Researcher: The target is an acyl carrier protein from Pseudonocardiaceae, with this sequence: MTVQKQFDRVTLRQEIQQILISKAGLPPDAFVGNEDKCLEDLGLDSLAAMELQAVVQDQFGVAVPEEALQMTVDEIVAQIEISHSAVN

The starting minibinder is: SRRRRRRRIIRRILRLMRLFLAIMRRGPPQEPPFQELMRIFREVGDYTEEEEEEFDDLVEEYRELARRQ

Predicted starting complex, target first:
Amino acid sequence: MTVQKQFDRVTLRQEIQQILISKAGLPPDAFVGNEDKCLEDLGLDSLAAMELQAVVQDQFGVAVPEEALQMTVDEIVAQIEISHSAVN
Amino acid sequence: SRRRRRRRIIRRILRLMRLFLAIMRRGPPQEPPFQELMRIFREVGDYTEEEEEEFDDLVEEYRELARRQ
């Protein structure tokens, strides 16, 4: 029985944003008006991207690409959805 | 301060190494970014003797798990 996490894109986006705020140091309002910026343009570095990679792998069992720094949150969410479908 | 920021980075790296090792013990085959974490840890500096000892222990565990592949 798979009861870990419901894959709802809105929920998954919120979770990724929360990880970046709580673990990688973005302010709570970082994404207001910035939903189309990649992580690097939001001011994150490779250590922050590794933080996301670790939490996503721990919570979802899927890899985040090492290019995540050059990806937007929506692109990262799409990769997680694709990778999670392949694992499940 | 710069020193306080460096100390925060060191603690972040150690926490990440612990998390990736926990993931690796569960059996996912994916290679964690330990080489990059090790590089940053040494480059930042300002770690205590206890932090260096933990770093060395974590690196040794990573190498042990990687050999069992």

Modeller: All the structures and binding outcomes here come from computation, not from experiment.

Researcher: Rate the binder changes R12Q+R26Y as positive, negative or null for predicted affinity.

Modeller: Strongly negative, most likely. In the starting design, R12 on the binder's first helix lies against target L47 and forms a salt bridge with E51, while R26 pairs with target D58. Neither replacement is charged, and the variant has no reliable docked position. Losing attraction to these acidic residues is a plausible cause, though the two changes can't be separated. The starting design remains the incumbent.

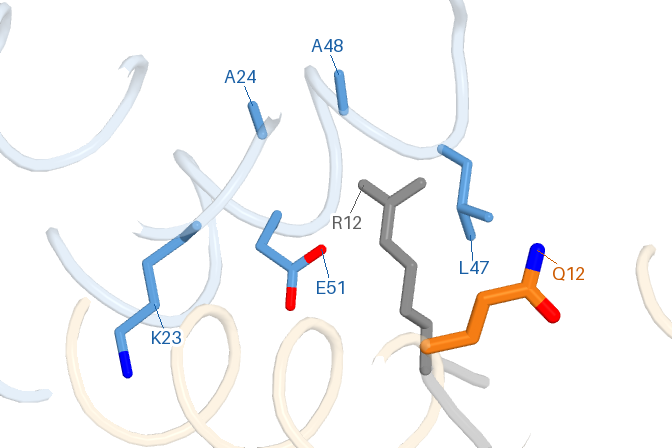
R12Q, with the variant laid onto the earlier pose near target L47 and E51; close-ups show old side chains in gray, new ones in orange and target residues in blue. Only one of the repeated predictions is pictured each time, with dashes for its possible hydrogen bonds; a bond that most other predictions lack is treated as absent in the text.

Researcher: I need a binder predicted to be at least as good as the incumbent. Does R15Y+L16R+L37I clear that bar?

Modeller: No, it is predicted to fall far short, again without a dependable pose. In the incumbent, binder R15 pairs with target E51, L16 nestles against L47, M50 and E51, and L37 on the second helix meets M50. The variant removes a salt bridge and puts a charge where leucine covered a largely greasy patch. Either could be costly, and L37I may contribute too.

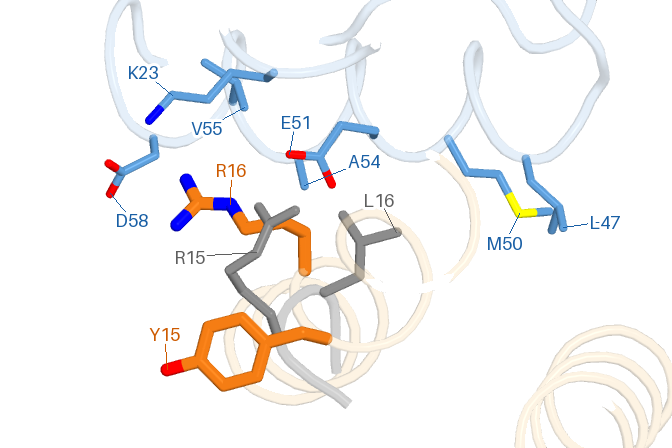
L16R and R15Y, with target residues including L47, M50, E51 and A54.

Researcher: Does P28F hurt the modelled binding?

Modeller: No, it helps. Proline 28, in the loop after the binder's first helix, has no lasting contact with the target. Phenylalanine reaches target Q57 and G61, and binder Q30 gains a hydrogen bond to the backbone of V64. The larger ring probably helps by covering surface that proline left open. P28F joins the incumbent.

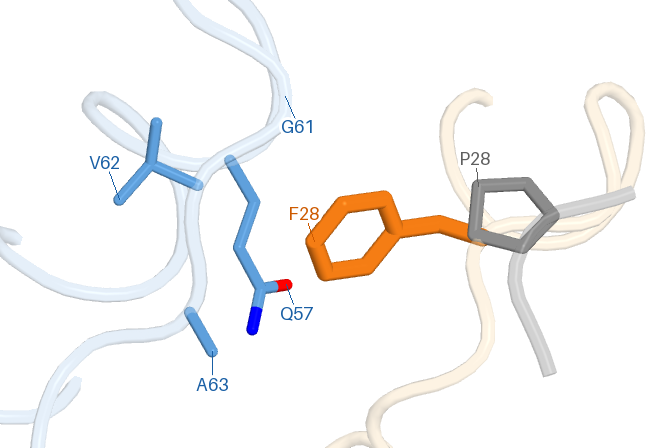
P28F, with target Q57, G61, V62 and A63.

Researcher: Would L19S+R26A+P33V be a predicted gain or a loss for binding?

Modeller: A predicted loss. Binder L19 rests on target A54 and D58, and R26 holds D58 through a salt bridge and a backbone hydrogen bond. The short serine and alanine keep none of this, whereas V33 meets target M50 as proline did. Binder I23 also leaves D58, and Q30 lets go of A63 and V64. The contacts point toward positions 19 and 26, without isolating either.

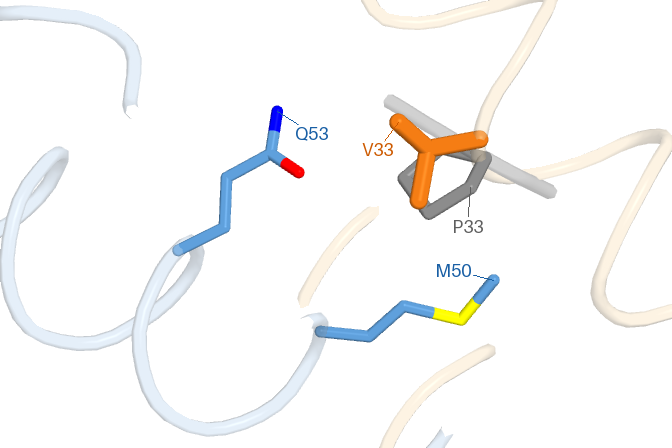
P33V, with target M50 and Q53.

Researcher: Would L19F+P33S strengthen the binder's computed grip?

Modeller: No, the computed grip is much weaker. F19 keeps leucine's contacts with target A54 and D58 and adds V55, but touching more residues need not mean fitting better. S33 trades proline's nonpolar contact with target M50 for a hydrogen bond to Q53, and binder Q30 loses A63 and V64. The ring may be too bulky, or M50 may need its cover. The incumbent stays.

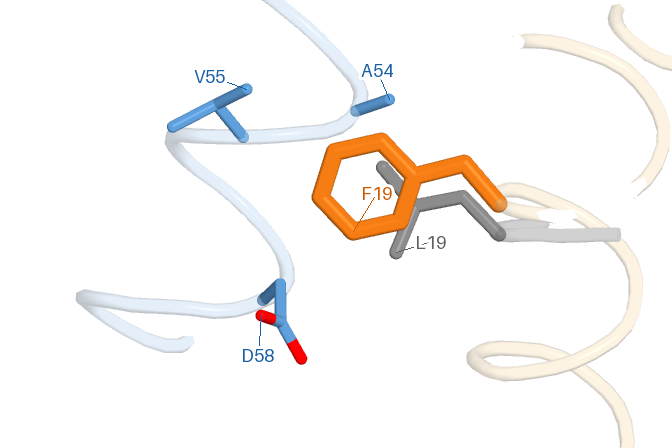
L19F, with target A54, V55 and D58.

Researcher: Is L16I+E52I predicted to be a stronger binder than the incumbent?

Modeller: Yes, stronger in the prediction, and both changes carry forward. Binder L16 contacts target M50 and E51, while isoleucine, still hydrophobic but branched closer to the backbone, contacts L47 and E51. Position 52, on the binder's third helix, has no regular target contact either way, and binder Q30 actually loses hydrogen bonds to Q57 and V64. The contacts don't clearly explain the gain.

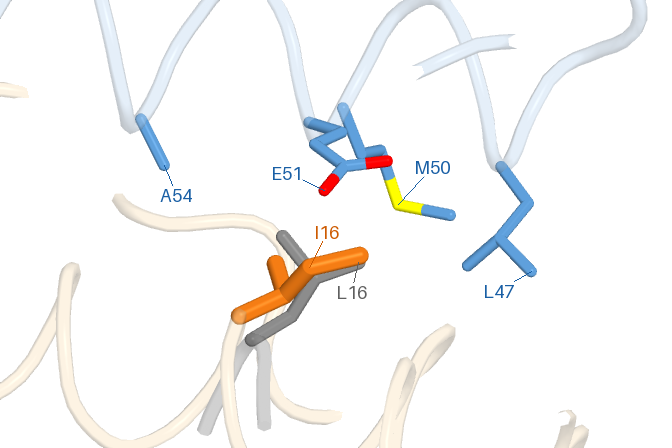
L16I, with target L47, M50, E51 and A54.

Researcher: How does F20A rate for predicted affinity: positive, negative or null?

Modeller: Very negative, most likely. Binder F20 lies across target Q53 and A54, and alanine reaches neither. New contacts from binder Q30 to Q57 and I40 to M50 don't compensate. As this is a lone change, it is good evidence that the ring matters, probably by filling the space over the target's small A54.

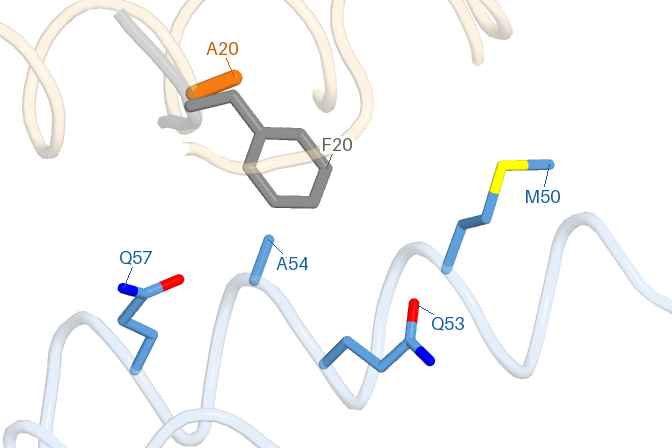
F20A, with target M50, Q53, A54 and Q57.

Researcher: Does Q30Y at least match the incumbent in the predictions?

Modeller: No, it falls short in the predictions. Q30 in the binder's loop sits against target A63. Tyrosine gives that up and only grazes Q57, so in this setting the ring seems to find no good resting place. The incumbent keeps Q30.

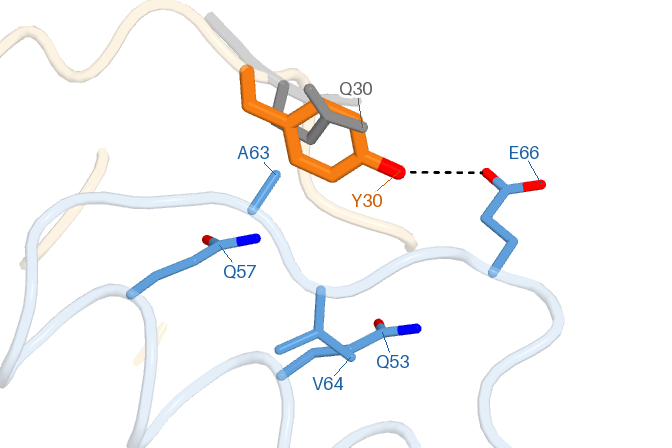
Q30Y, with target Q53, Q57, A63, V64 and E66.

Researcher: Does I10A+I23L hurt predicted binding?

Modeller: Yes, it is expected to hurt. Binder L23 covers target A54, Q57 and D58 just as isoleucine does, and position 10 makes no consistent target contact before or after. Binder R12 even gains a salt bridge with target D45. These contacts don't account for the loss. Trimming I10 might loosen the binder's own core, but that is conjecture.

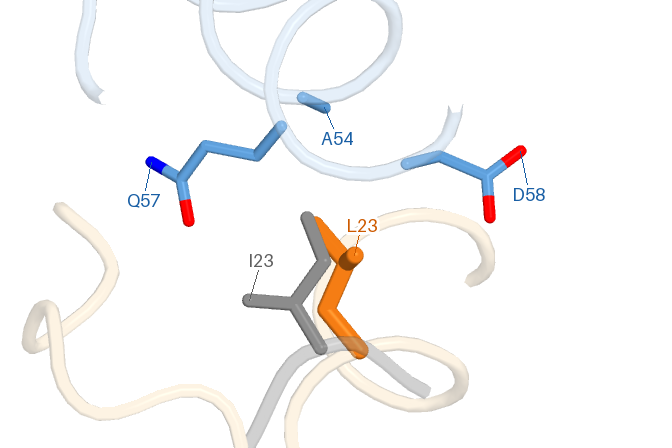
I23L, with target A54, Q57 and D58.

Researcher: Would I23L+I40M be a gain or a loss in the model?

Modeller: Neither, as modelled, so the incumbent stands. L23 again keeps the same target partners. On the binder's second helix, I40 only brushes target M50, while the longer methionine reaches L47. Binder I16 and F20 pick up M50, but P33 loses it, F28 loses G61, and R12 swaps E51 for D45. The gains and losses appear to cancel.

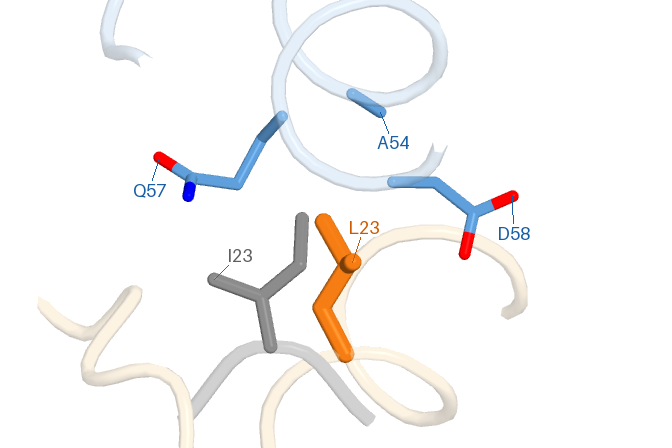
I23L, shown beside target A54, Q57 and D58.

Researcher: Would R15D+F20W+E31L tighten the predicted grip?

Modeller: No, it is predicted to loosen it. Aspartate at binder position 15 loses the salt bridge and brings a like charge toward target E51. W20 keeps target Q53 and A54 and adds a hydrogen bond to the backbone of M50. L31 drops glutamate's faint touch on Q53. The charge reversal is the natural suspect, but tryptophan isn't judged on its own.

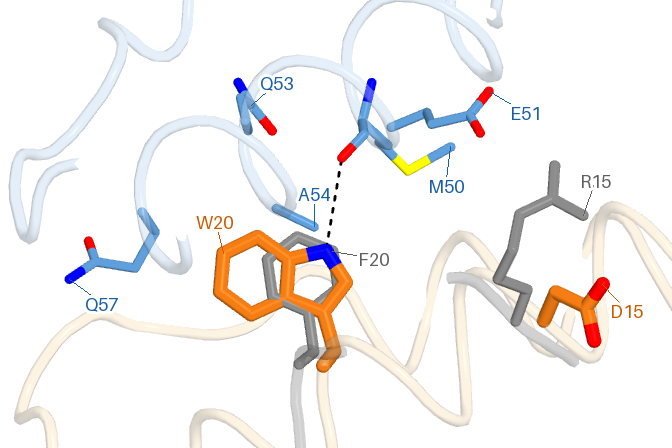
F20W and R15D, with target M50, E51, Q53, A54 and Q57.

Researcher: Is R15H+F20M+F28G a stronger binder than the incumbent, as computed?

Modeller: No, it computes as far weaker. Histidine, shorter than arginine and mostly neutral, scarcely reaches target E51. M20 moves from target Q53 and A54 to M50. G28 retains only a trace of contact with Q57, where phenylalanine spread over Q57, G61, V62 and A63. Binder Q30 gains a backbone hydrogen bond to Q57, but that seems little return for a salt bridge and two rings.

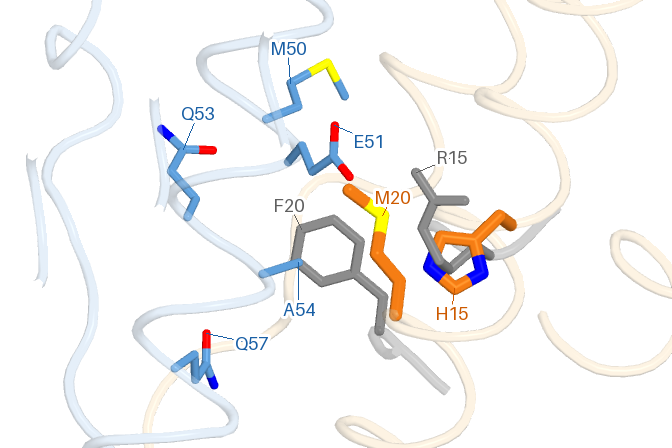
F20M and R15H, with target M50, E51, Q53, A54 and Q57.

Researcher: Rate Q30Y+P33V+I40M for predicted affinity: positive, negative or null?

Modeller: Positive, most likely, and all three enter the incumbent. Y30 leaves target A63 but now both rests on Q57 and hydrogen-bonds to it. V33 keeps the contact with target M50, and M40 reaches L47 and M50. Binder I16 and F20 also close on M50, though F28 loses G61. Q30Y lost alone, and the other two appeared in variants that didn't improve, so the benefit seems to depend on the combination. Perhaps fuller packing around M50 positions the tyrosine better.

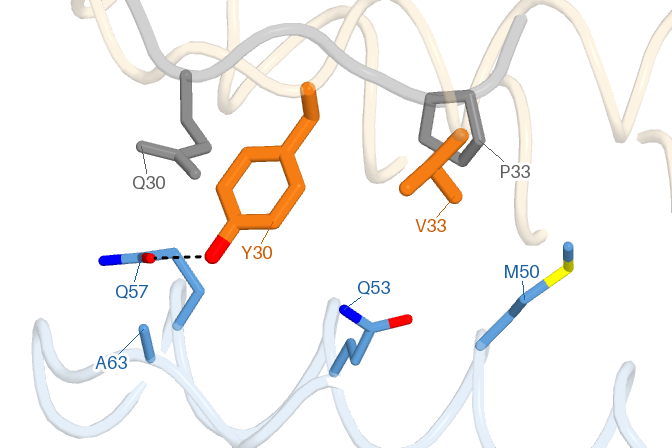
Q30Y and P33V, with the old binder laid onto the new pose, near target M50, Q53, Q57 and A63.

Researcher: I want to keep at least that predicted affinity. Does R26L+E36Y manage it?

Modeller: No, it is predicted to miss by a wide margin. Binder Y36 leans on target M50 as glutamate did, while leucine at 26 can't form the salt bridge with D58 and loses touch with the target. Replacing R26 with tyrosine or alanine also accompanied losses, which suggests the charge pair matters, although each time other changes came with it.

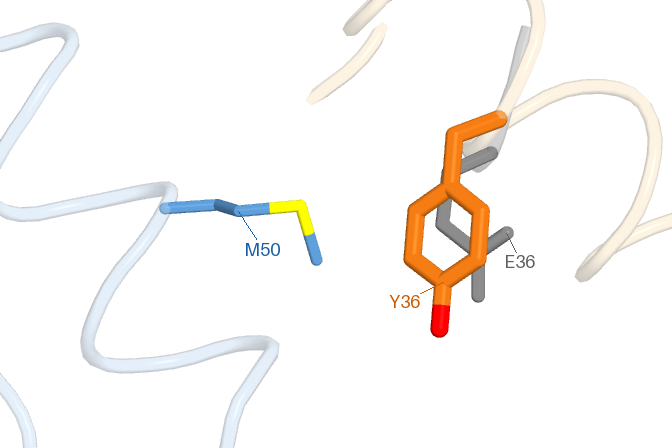
E36Y, with target M50.

Researcher: Does F20M+I23T hurt binding in the model?

Modeller: Yes, it hurts modelled binding badly. Binder F20 spans target M50, Q53 and A54, whereas methionine keeps only A54. The smaller, polar T23 holds Q57 and D58 but loses A54. Binder F28 regains G61, yet the thinner hydrophobic cover at the center of the site probably outweighs that.

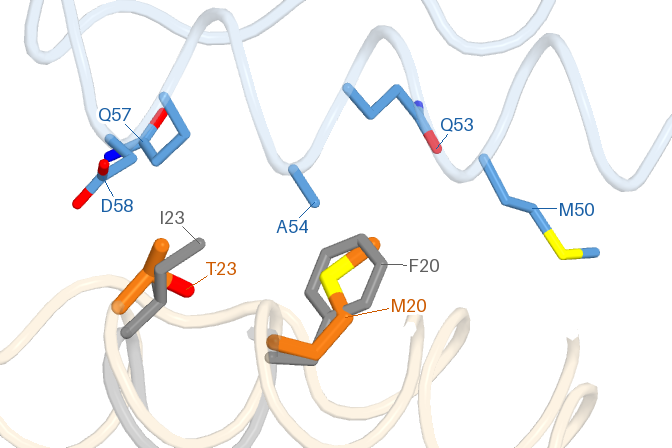
I23T and F20M, with target M50, Q53, A54, Q57 and D58.

Researcher: Would I9T+I23L be a computed gain or a loss?

Modeller: A computed gain, and both changes are kept. Binder position 9 has no persistent target contact as either residue, and L23 meets the same target A54, Q57 and D58, so the contacts leave the gain unexplained. I23L has now appeared in a loss, a tie and a gain, with different companions, and can't be given the credit alone.

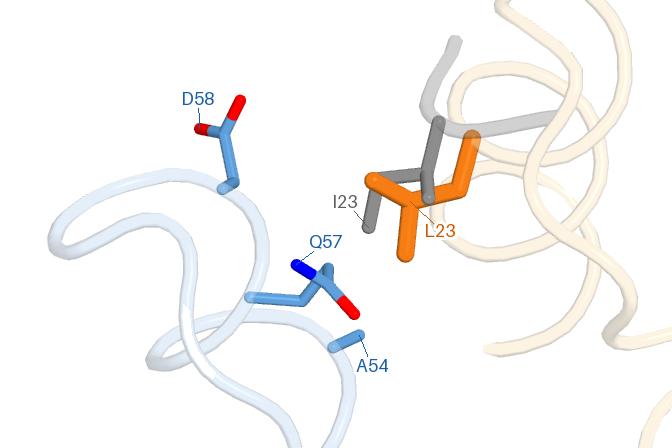
I23L, against target A54, Q57 and D58.

Researcher: Which design comes out best overall?

Modeller: That last variant, which carries I9T+L16I+I23L+P28F+Q30Y+P33V+I40M+E52I. It is predicted to bind far better than the starting design, with a confidently modelled interface. Its sequence is: SRRRRRRRTIRRILRIMRLFLALMRRGFPYEPVFQELMRMFREVGDYTEEEIEEFDDLVEEYRELARRQ

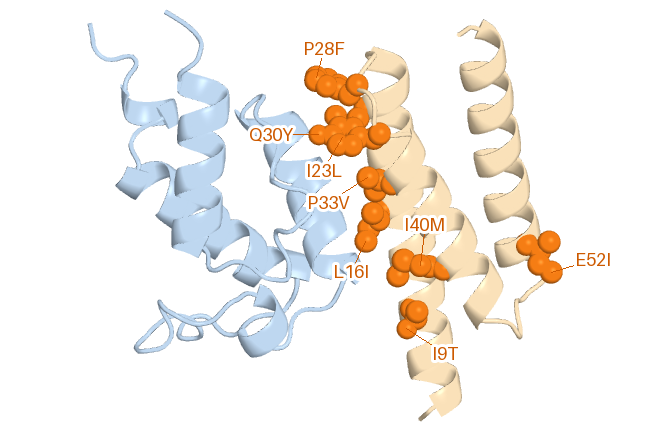
The final complex, with the target in pale blue, the binder in pale orange and side chains that differ from the start as orange spheres.

Researcher: So what does this target want from a binder?

Modeller: The predictions favor hydrophobic cover along target L47, M50 and A54, with positive charges beside it. On the binder's first helix, that means aliphatic side chains at 13, 16, 19 and 23, and a large ring at 20, where phenylalanine has the clearest support. Arginines at 12, 15 and 26 pair with target D45, E51 and D58 in the final design.

In the binder's loop, the predictions favor phenylalanine at 28 against target Q57, and tyrosine at 30 when V33 and M40 accompany it. Those two join binder E36 and L37 around target M50.

They disfavor shrinking binder F20 and, on evidence from combined changes only, replacing the three arginines, putting charged or small polar residues at 16, 19, 23 or 33, or enlarging L19 to a ring.